The starting design is a 122-residue nanobody with no reliably predicted placement on its target, the B5 domain of the phenylalanine–tRNA ligase beta subunit from Synechococcus sp. All structures and binding effects described here are computed rather than measured.

Target sequence: PLERTLKLRLSRLIDVLGEEVRPEDVEEILPALGFQLSRCQAVAPEAPPLPATETAGVAGCVWQVSVPPYRLRDVEREIDLIEEFARLYGYDRFSE

Starting design: EVQLVESGGGLVQPGGSLTLSCAASGSISRPLIMAWYRQAPGKKRELVAGIDYDGNTKYMDSVKGRFTISRDNAKNSVYLQMNSLRAEDTAVYYCAANILLDDPGYKIKHYWGQGTLVTVSS

Predicted starting complex, target first:
Amino acid sequence: PLERTLKLRLSRLIDVLGEEVRPEDVEEILPALGFQLSRCQAVAPEAPPLPATETAGVAGCVWQVSVPPYRLRDVEREIDLIEEFARLYGYDRFSE
Amino acid sequence: EVQLVESGGGLVQPGGSLTLSCAASGSISRPLIMAWYRQAPGKKRELVAGIDYDGNTKYMDSVKGRFTISRDNAKNSVYLQMNSLRAEDTAVYYCAANILLDDPGYKIKHYWGQGTLVTVSS
Repeated sequence: PLERTLKLRLSRLIDVLGEEVRPEDVEEILPALGFQLSRCQAVAPEAPPLPATETAGVAGCVWQVSVPPYRLRDVEREIDLIEEFARLYGYDRFSE
Repeated sequence: EVQLVESGGGLVQPGGSLTLSCAASGSISRPLIMAWYRQAPGKKRELVAGIDYDGNTKYMDSVKGRFTISRDNAKNSVYLQMNSLRAEDTAVYYCAANILLDDPGYKIKHYWGQGTLVTVSS
């Protein structure tokens, strides 16, 4: 069987959702959907998109995410992981 | 600009049925989740039912078997068929959506409708 490992950047997730997201939320939600995650590893901030954001507190956390075989056809890129996260995270946000 | 517009609320007798509709309009790539929430006076807003883009559904326990959520992806619309209505179903029903916008940067935003009143009264 084929396997795929994707990088998931906390900074990109926050940028796409437009709100702060705790690493703990990611580490709860994605495994519940069948993905395996590495420990989130801090890295030095990369060059930010132009114009640069000033969200210094969220830079540098990246997971390696293993895609289970039954999701290989629909989870191919980082944005696909973000959409999967948002499906469950969105319900939690709506309950407010 | 994205807007959610609900319709279908009204007055109905216990045991009756209503269908709520919600349409999303604006510069939308796709709605990832569309859902119905409700809020009765003096109560917290609660999830009633939700459906994601692939058709996976979620229901609160007290409505299972009575309510059915469905969606029409071509119209960016969601529907809530409410059967066997009870007095405790009386509430303002809100459409909510978690939407991938059709703009640079691949933004996902939460939206709420204005609400539609459902009154179940004998």

Numbering runs sequentially along each chain and follows no antibody scheme. Each mutant is made from, and compared with, the best binder so far, called the working design.

The first mutant has asparagine in place of His110 in CDR3, where no contacts can be assigned. In models of the complex, it binds less favorably than the working design. Neither binder has a dependable placement, so contacts cannot explain the difference.

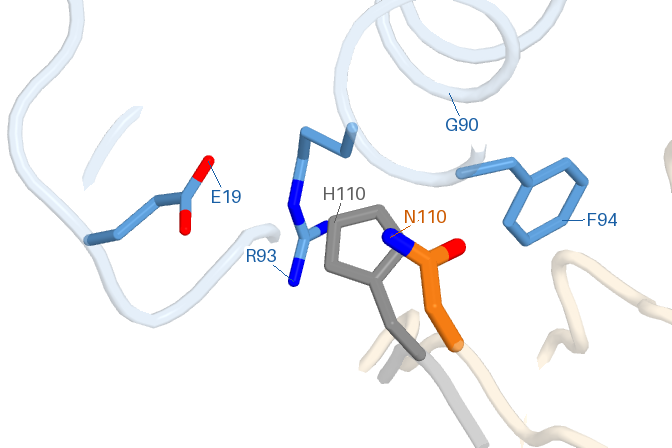
Asparagine (orange) in place of His110 (gray), with target Glu19, Arg93 and Phe94 in blue. In every panel, a dashed line is a polar contact in that particular model; the text counts only contacts that most of the models share.

Asparagine in place of Arg30 and leucine in place of Ile33, both in CDR1, are combined with isoleucine in place of Ala96 in CDR3. Together they produce a predicted loss in binding. The binder's position remains uncertain, as does the cause.

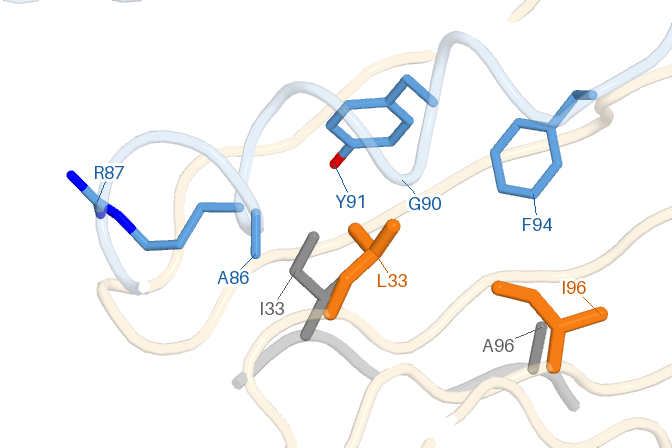
Leucine in place of Ile33 and isoleucine in place of Ala96, with target Arg87, Tyr91 and Phe94.

Phenylalanine in place of Leu100 adds an aromatic ring to CDR3. Against the working design, this mutant ranks lower for predicted binding, and no credible interface emerges.

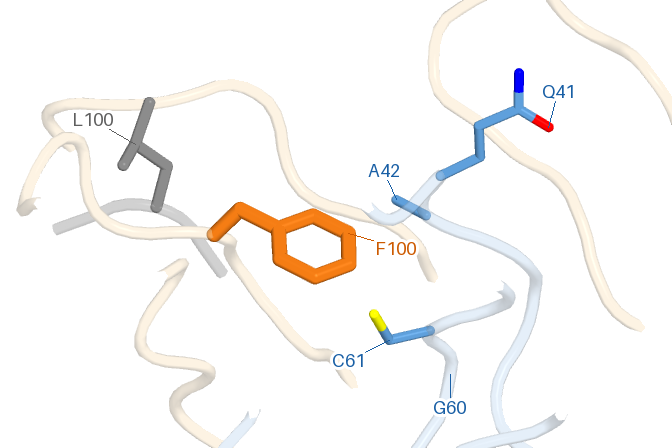
Phenylalanine in place of Leu100, with the old binder overlaid on the new pose and target Gln41, Ala42, Gly60 and Cys61 drawn.

Given proline in place of Ile33 in CDR1, plus threonine in place of Gly105 and arginine in place of Lys107 in CDR3, the binder is expected to bind worse. Adding proline and removing glycine both restrict the backbone, but there are no reliable contacts to test that explanation.

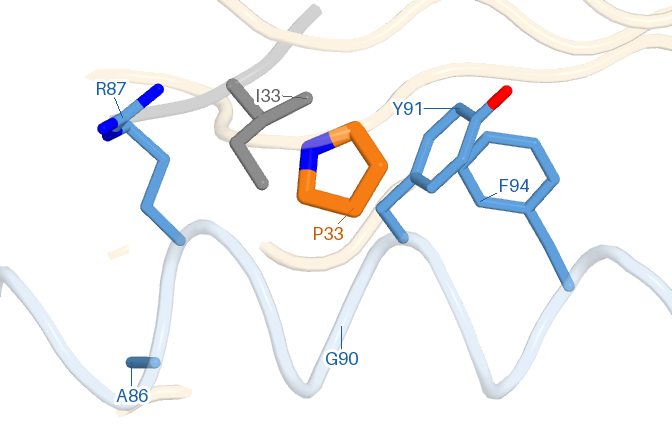
Proline in place of Ile33, with target Arg87, Tyr91 and Phe94.

Isoleucine in place of Lys58 removes a positive charge from CDR2. The modelled mutant binds less favorably and still lacks a defined site, so the starting sequence remains the working design.

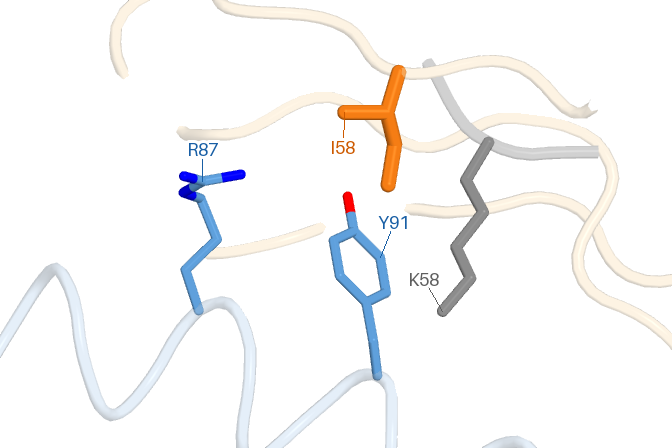
Isoleucine in place of Lys58, with target Arg87 and Tyr91.

Tyrosine in place of Asp54 in CDR2 is paired with aspartate in place of Tyr106 in CDR3. The pair produces a predicted gain in binding and is carried forward. The binder now settles against the target's helices, with Tyr54 resting on target Arg87 and Asp106 forming a salt bridge to target Arg12. Either contact could help fix the orientation, and this mutant does not separate them.

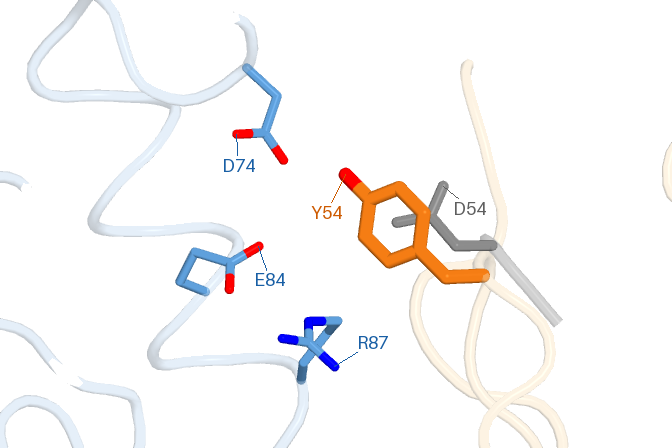
Tyrosine in place of Asp54, with target Asp74, Glu84 and Arg87.

The next mutant has isoleucine in place of Leu32 in CDR1, with phenylalanine in place of Ala97 and threonine in place of Ile108 in CDR3. Leu32 lies against target Glu83, and Ala97 grazes target Phe94. Ile108 touches target Val16, Leu17 and Ala86 and shares a backbone hydrogen bond with that valine. The mutant ranks far lower for predicted binding and loses its defined placement. A polar threonine may suit this hydrophobic patch poorly, or the added ring may cause crowding.

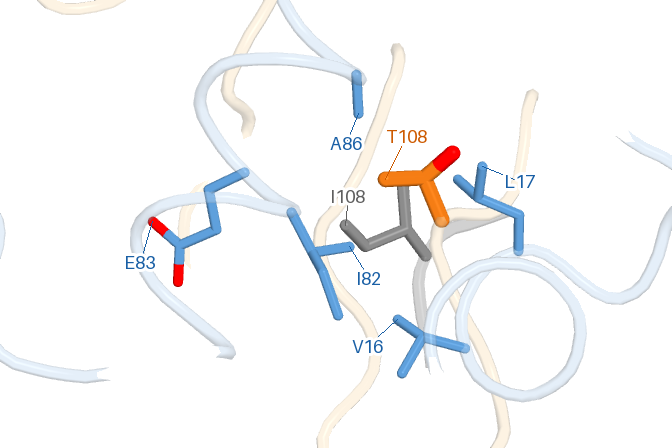
Threonine in place of Ile108, overlaid on the earlier pose, with target Val16, Leu17 and Ala86.

Leucine in place of Ala97 accompanies valine in place of Lys107. Ala97 only brushes target Phe94, whereas Lys107 contacts target Val16, forms a salt bridge with target Asp15 and hydrogen-bonds to that aspartate's backbone. With these mutations, the binder is expected to bind far worse. Its placement becomes uncertain, plausibly through loss of the charge pair or added bulk at position 97.

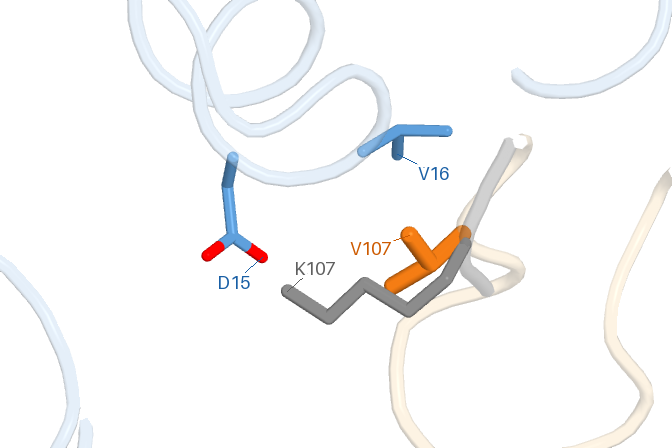
Valine in place of Lys107, overlaid on the earlier pose, with target Asp15 and Val16.

Tryptophan in place of Tyr54 joins two CDR3 mutations, serine in place of Asn98 and alanine in place of Tyr111. Tyr54 rests on target Arg87. Asn98 hydrogen-bonds to the backbone of target Ala86 and contacts target Phe94, which Tyr111 skims. In the modelled complex, binding is far less favorable. No dependable interface remains to show which mutation is responsible.

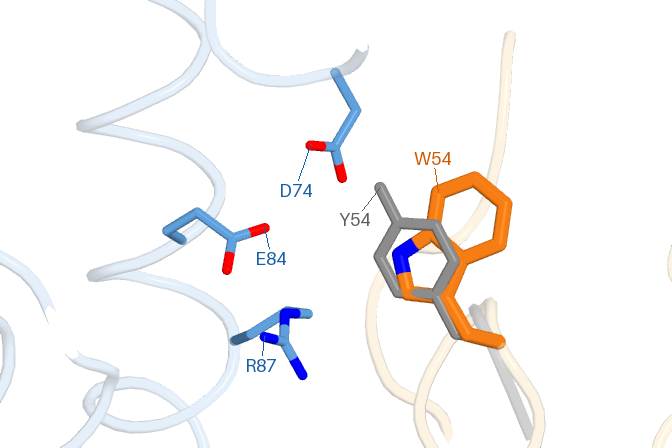
Tryptophan in place of Tyr54, overlaid on the earlier pose, with target Glu84 and Arg87.

Asparagine in place of His110 is tried again, now that the histidine hydrogen-bonds to target Glu19 and lies against target Arg93 and Phe94. It produces a predicted gain in binding and is kept. Asn110 retains the packing without the hydrogen bond. Elsewhere, Leu32 reaches target Arg87 and the Ile108 backbone hydrogen-bonds to target Arg93, while Asn98 loses its bond to target Ala86. The smaller side chain may let the loops reseat, a benefit that apparently depends on an interface the starting design lacks.

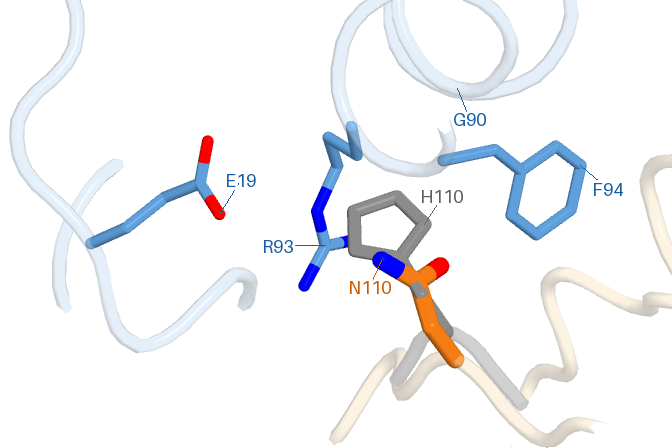
Asparagine in place of His110, with target Glu19, Arg93 and Phe94.

Aspartate in place of Tyr54 restores the starting residue where tyrosine now hydrogen-bonds to target Glu84 and contacts target Arg87. This mutant ranks far lower for predicted binding. Asp54 forms a salt bridge with that arginine but sits close to the negatively charged glutamate, and Ile108 loses its bond to target Arg93. Repulsion and lost packing probably outweigh the new charge pair.

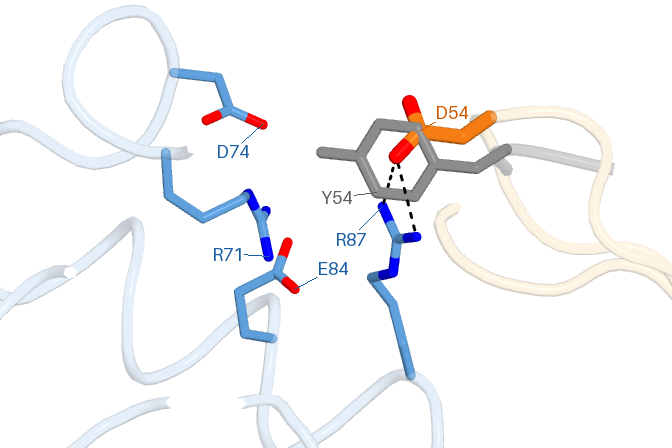
Aspartate in place of Tyr54, with target Glu84 and Arg87.

Another mutant carries tryptophan in place of Ile33, phenylalanine in place of Asp106 and glutamine in place of Asn110. Ile33 nestles among target Arg87, Gly90, Tyr91 and Phe94. Asp106 pairs with target Arg12 and touches target Ile79, while Asn110 meets target Arg93 and Phe94. So altered, the binder is expected to bind far worse. It has no clear placement, perhaps because the larger side chains overfill the interface.

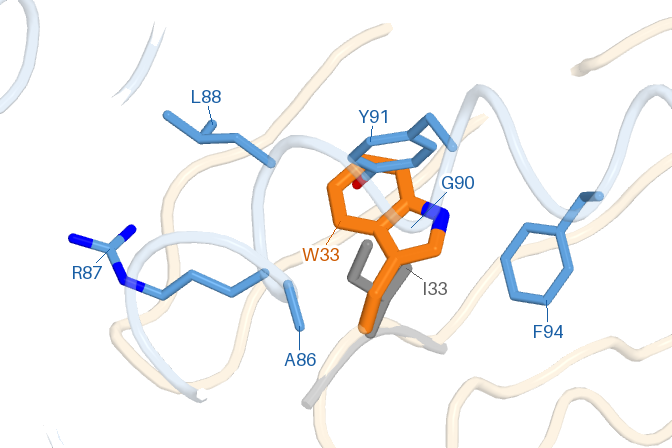
Tryptophan in place of Ile33, overlaid on the earlier pose, with target Arg87, Gly90, Tyr91 and Phe94.

Leucine in place of Tyr54, arginine in place of Lys107 and valine in place of Asn110 alter the partners of target Glu84 and Arg87, Asp15 and Val16, and Arg93 and Phe94, respectively. The modelled mutant binds far less favorably. Although position 107 keeps its charge, the interface is no longer defined, and the cause cannot be assigned.

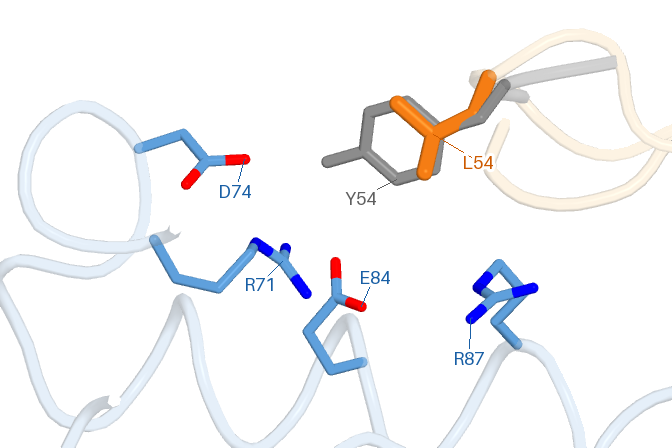
Leucine in place of Tyr54, with target Glu84 and Arg87.

Asparagine in place of Arg30 is combined with arginine in place of Tyr54 and serine in place of Asp106. Arg30 and Asp106 form salt bridges with target Glu83 and Arg12, respectively, and Tyr54 engages target Glu84 and Arg87. The set produces a large predicted loss in binding, with no settled orientation. Removing charge pairs while bringing a positive charge toward target Arg87 may be responsible.

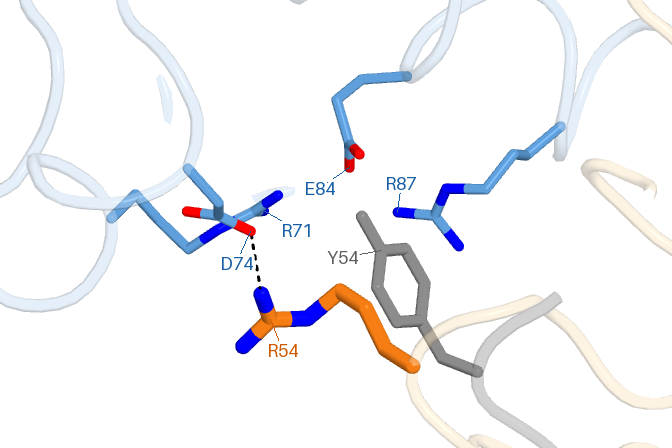
Arginine in place of Tyr54, with target Glu84 and Arg87.

Valine in place of Leu32 and threonine in place of Ile33 come with proline in place of Asn56 in CDR2. All three original residues touch target Arg87, Asn56 only lightly. Leu32 also meets target Glu83, and Ile33 meets target Gly90, Tyr91 and Phe94. The mutant ranks far lower for predicted binding and cannot be placed reliably. Reduced hydrophobic packing or a distorted CDR2 could account for this.

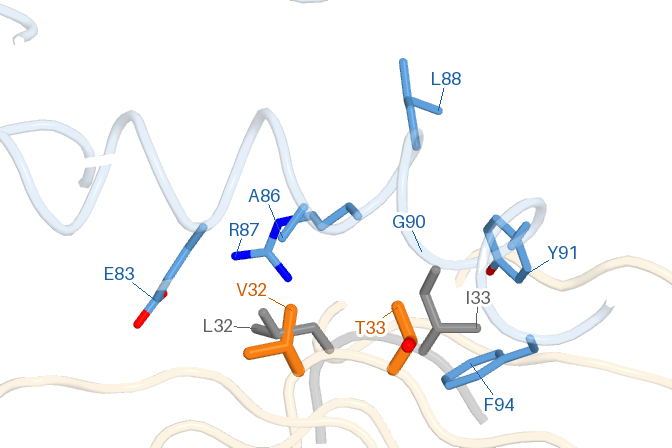
Threonine in place of Ile33 and valine in place of Leu32, with target Glu83, Arg87, Tyr91 and Phe94.

Leucine in place of Asn98 and histidine in place of Asp106 change one residue touching target Phe94 and another engaging target Arg12 and Ile79. With both, the binder is expected to bind worse. Leu98 contacts target Ala86, Arg93 and Phe94, and His106 stays on target Ile79 without the salt bridge. Leu32 leaves target Arg87 and Asn110 leaves target Arg93, so the wider packing at position 98 seemingly fails to offset the losses.

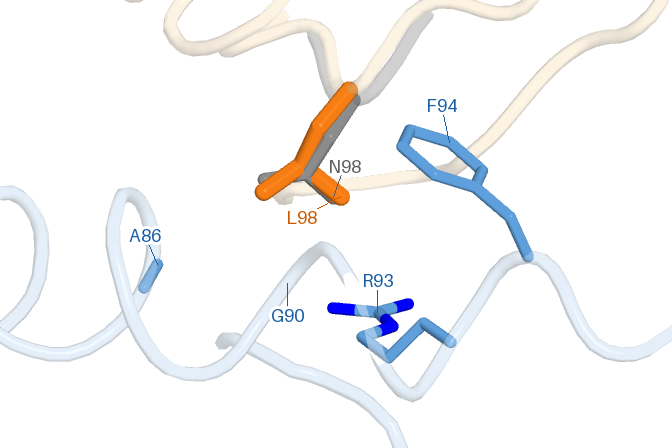
Leucine in place of Asn98, with target Ala86, Arg93 and Phe94.

Valine in place of Tyr54 is combined with threonine in place of Asp103 and leucine in place of Asp106. Tyr54 engages target Glu84 and Arg87, Asp106 engages target Arg12 and Ile79, and Asp103, also in CDR3, has no consistent partner. In the modelled complex, this mutant binds more favorably, and it becomes the working design. Val54 rests on target Arg87, Leu106 rests on target Ile79, and Thr103 makes no lasting contact. The salt bridge to target Arg12 is gone, and Leu32 leaves target Arg87. However, binder Tyr53 now touches target Glu83 and hydrogen-bonds to both the side chain and backbone of target Glu84. Valine may make room for Tyr53 to take over the hydrogen bonding, and leucine may suit its hydrophobic partner, but neither effect is isolated.

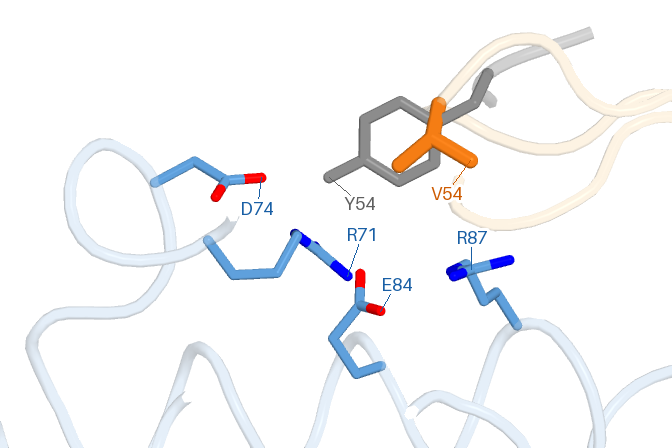
Valine in place of Tyr54, with target Glu84 and Arg87.

This mutant is the best design overall, differing from the start by Val54, Thr103, Leu106 and Asn110. It ranks far above the starting design for predicted binding, and its interface is modelled with moderate confidence.

Final design: EVQLVESGGGLVQPGGSLTLSCAASGSISRPLIMAWYRQAPGKKRELVAGIDYVGNTKYMDSVKGRFTISRDNAKNSVYLQMNSLRAEDTAVYYCAANILLDTPGLKIKNYWGQGTLVTVSS

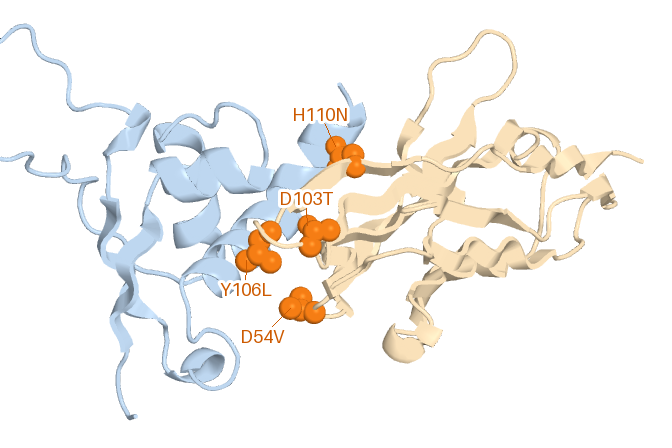
The final complex, with the target pale blue, the binder pale orange and side chains that differ from the start as orange spheres.

The predictions favor a binder that covers the target's helical surface with closely fitted side chains. Binder Ile33 lies among target Arg87, Gly90, Tyr91 and Phe94, and binder Ala96, Asn98, Asn110 and framework Tyr37 and Trp112 also surround that phenylalanine. Binder Ile108 supplies aliphatic packing on target Val16 and Leu17, along with backbone hydrogen bonds. Complementary charges link binder Arg30, Asp52 and Lys107 to target Glu83, Arg87 and Asp15, respectively, while binder Tyr53 hydrogen-bonds to target Glu84.

The clearest predicted preferences are to avoid aspartate at position 54, where neutral tyrosine and valine both appear in improved designs, and to use asparagine over histidine at 110 once the interface is established. Position 106 accommodates aspartate or leucine, so its salt bridge appears dispensable. The predictions also argue against bulk at 97, replacing Ile33 or Lys107, and a polar residue at 108, although these cautions rest on combined mutations and are less certain.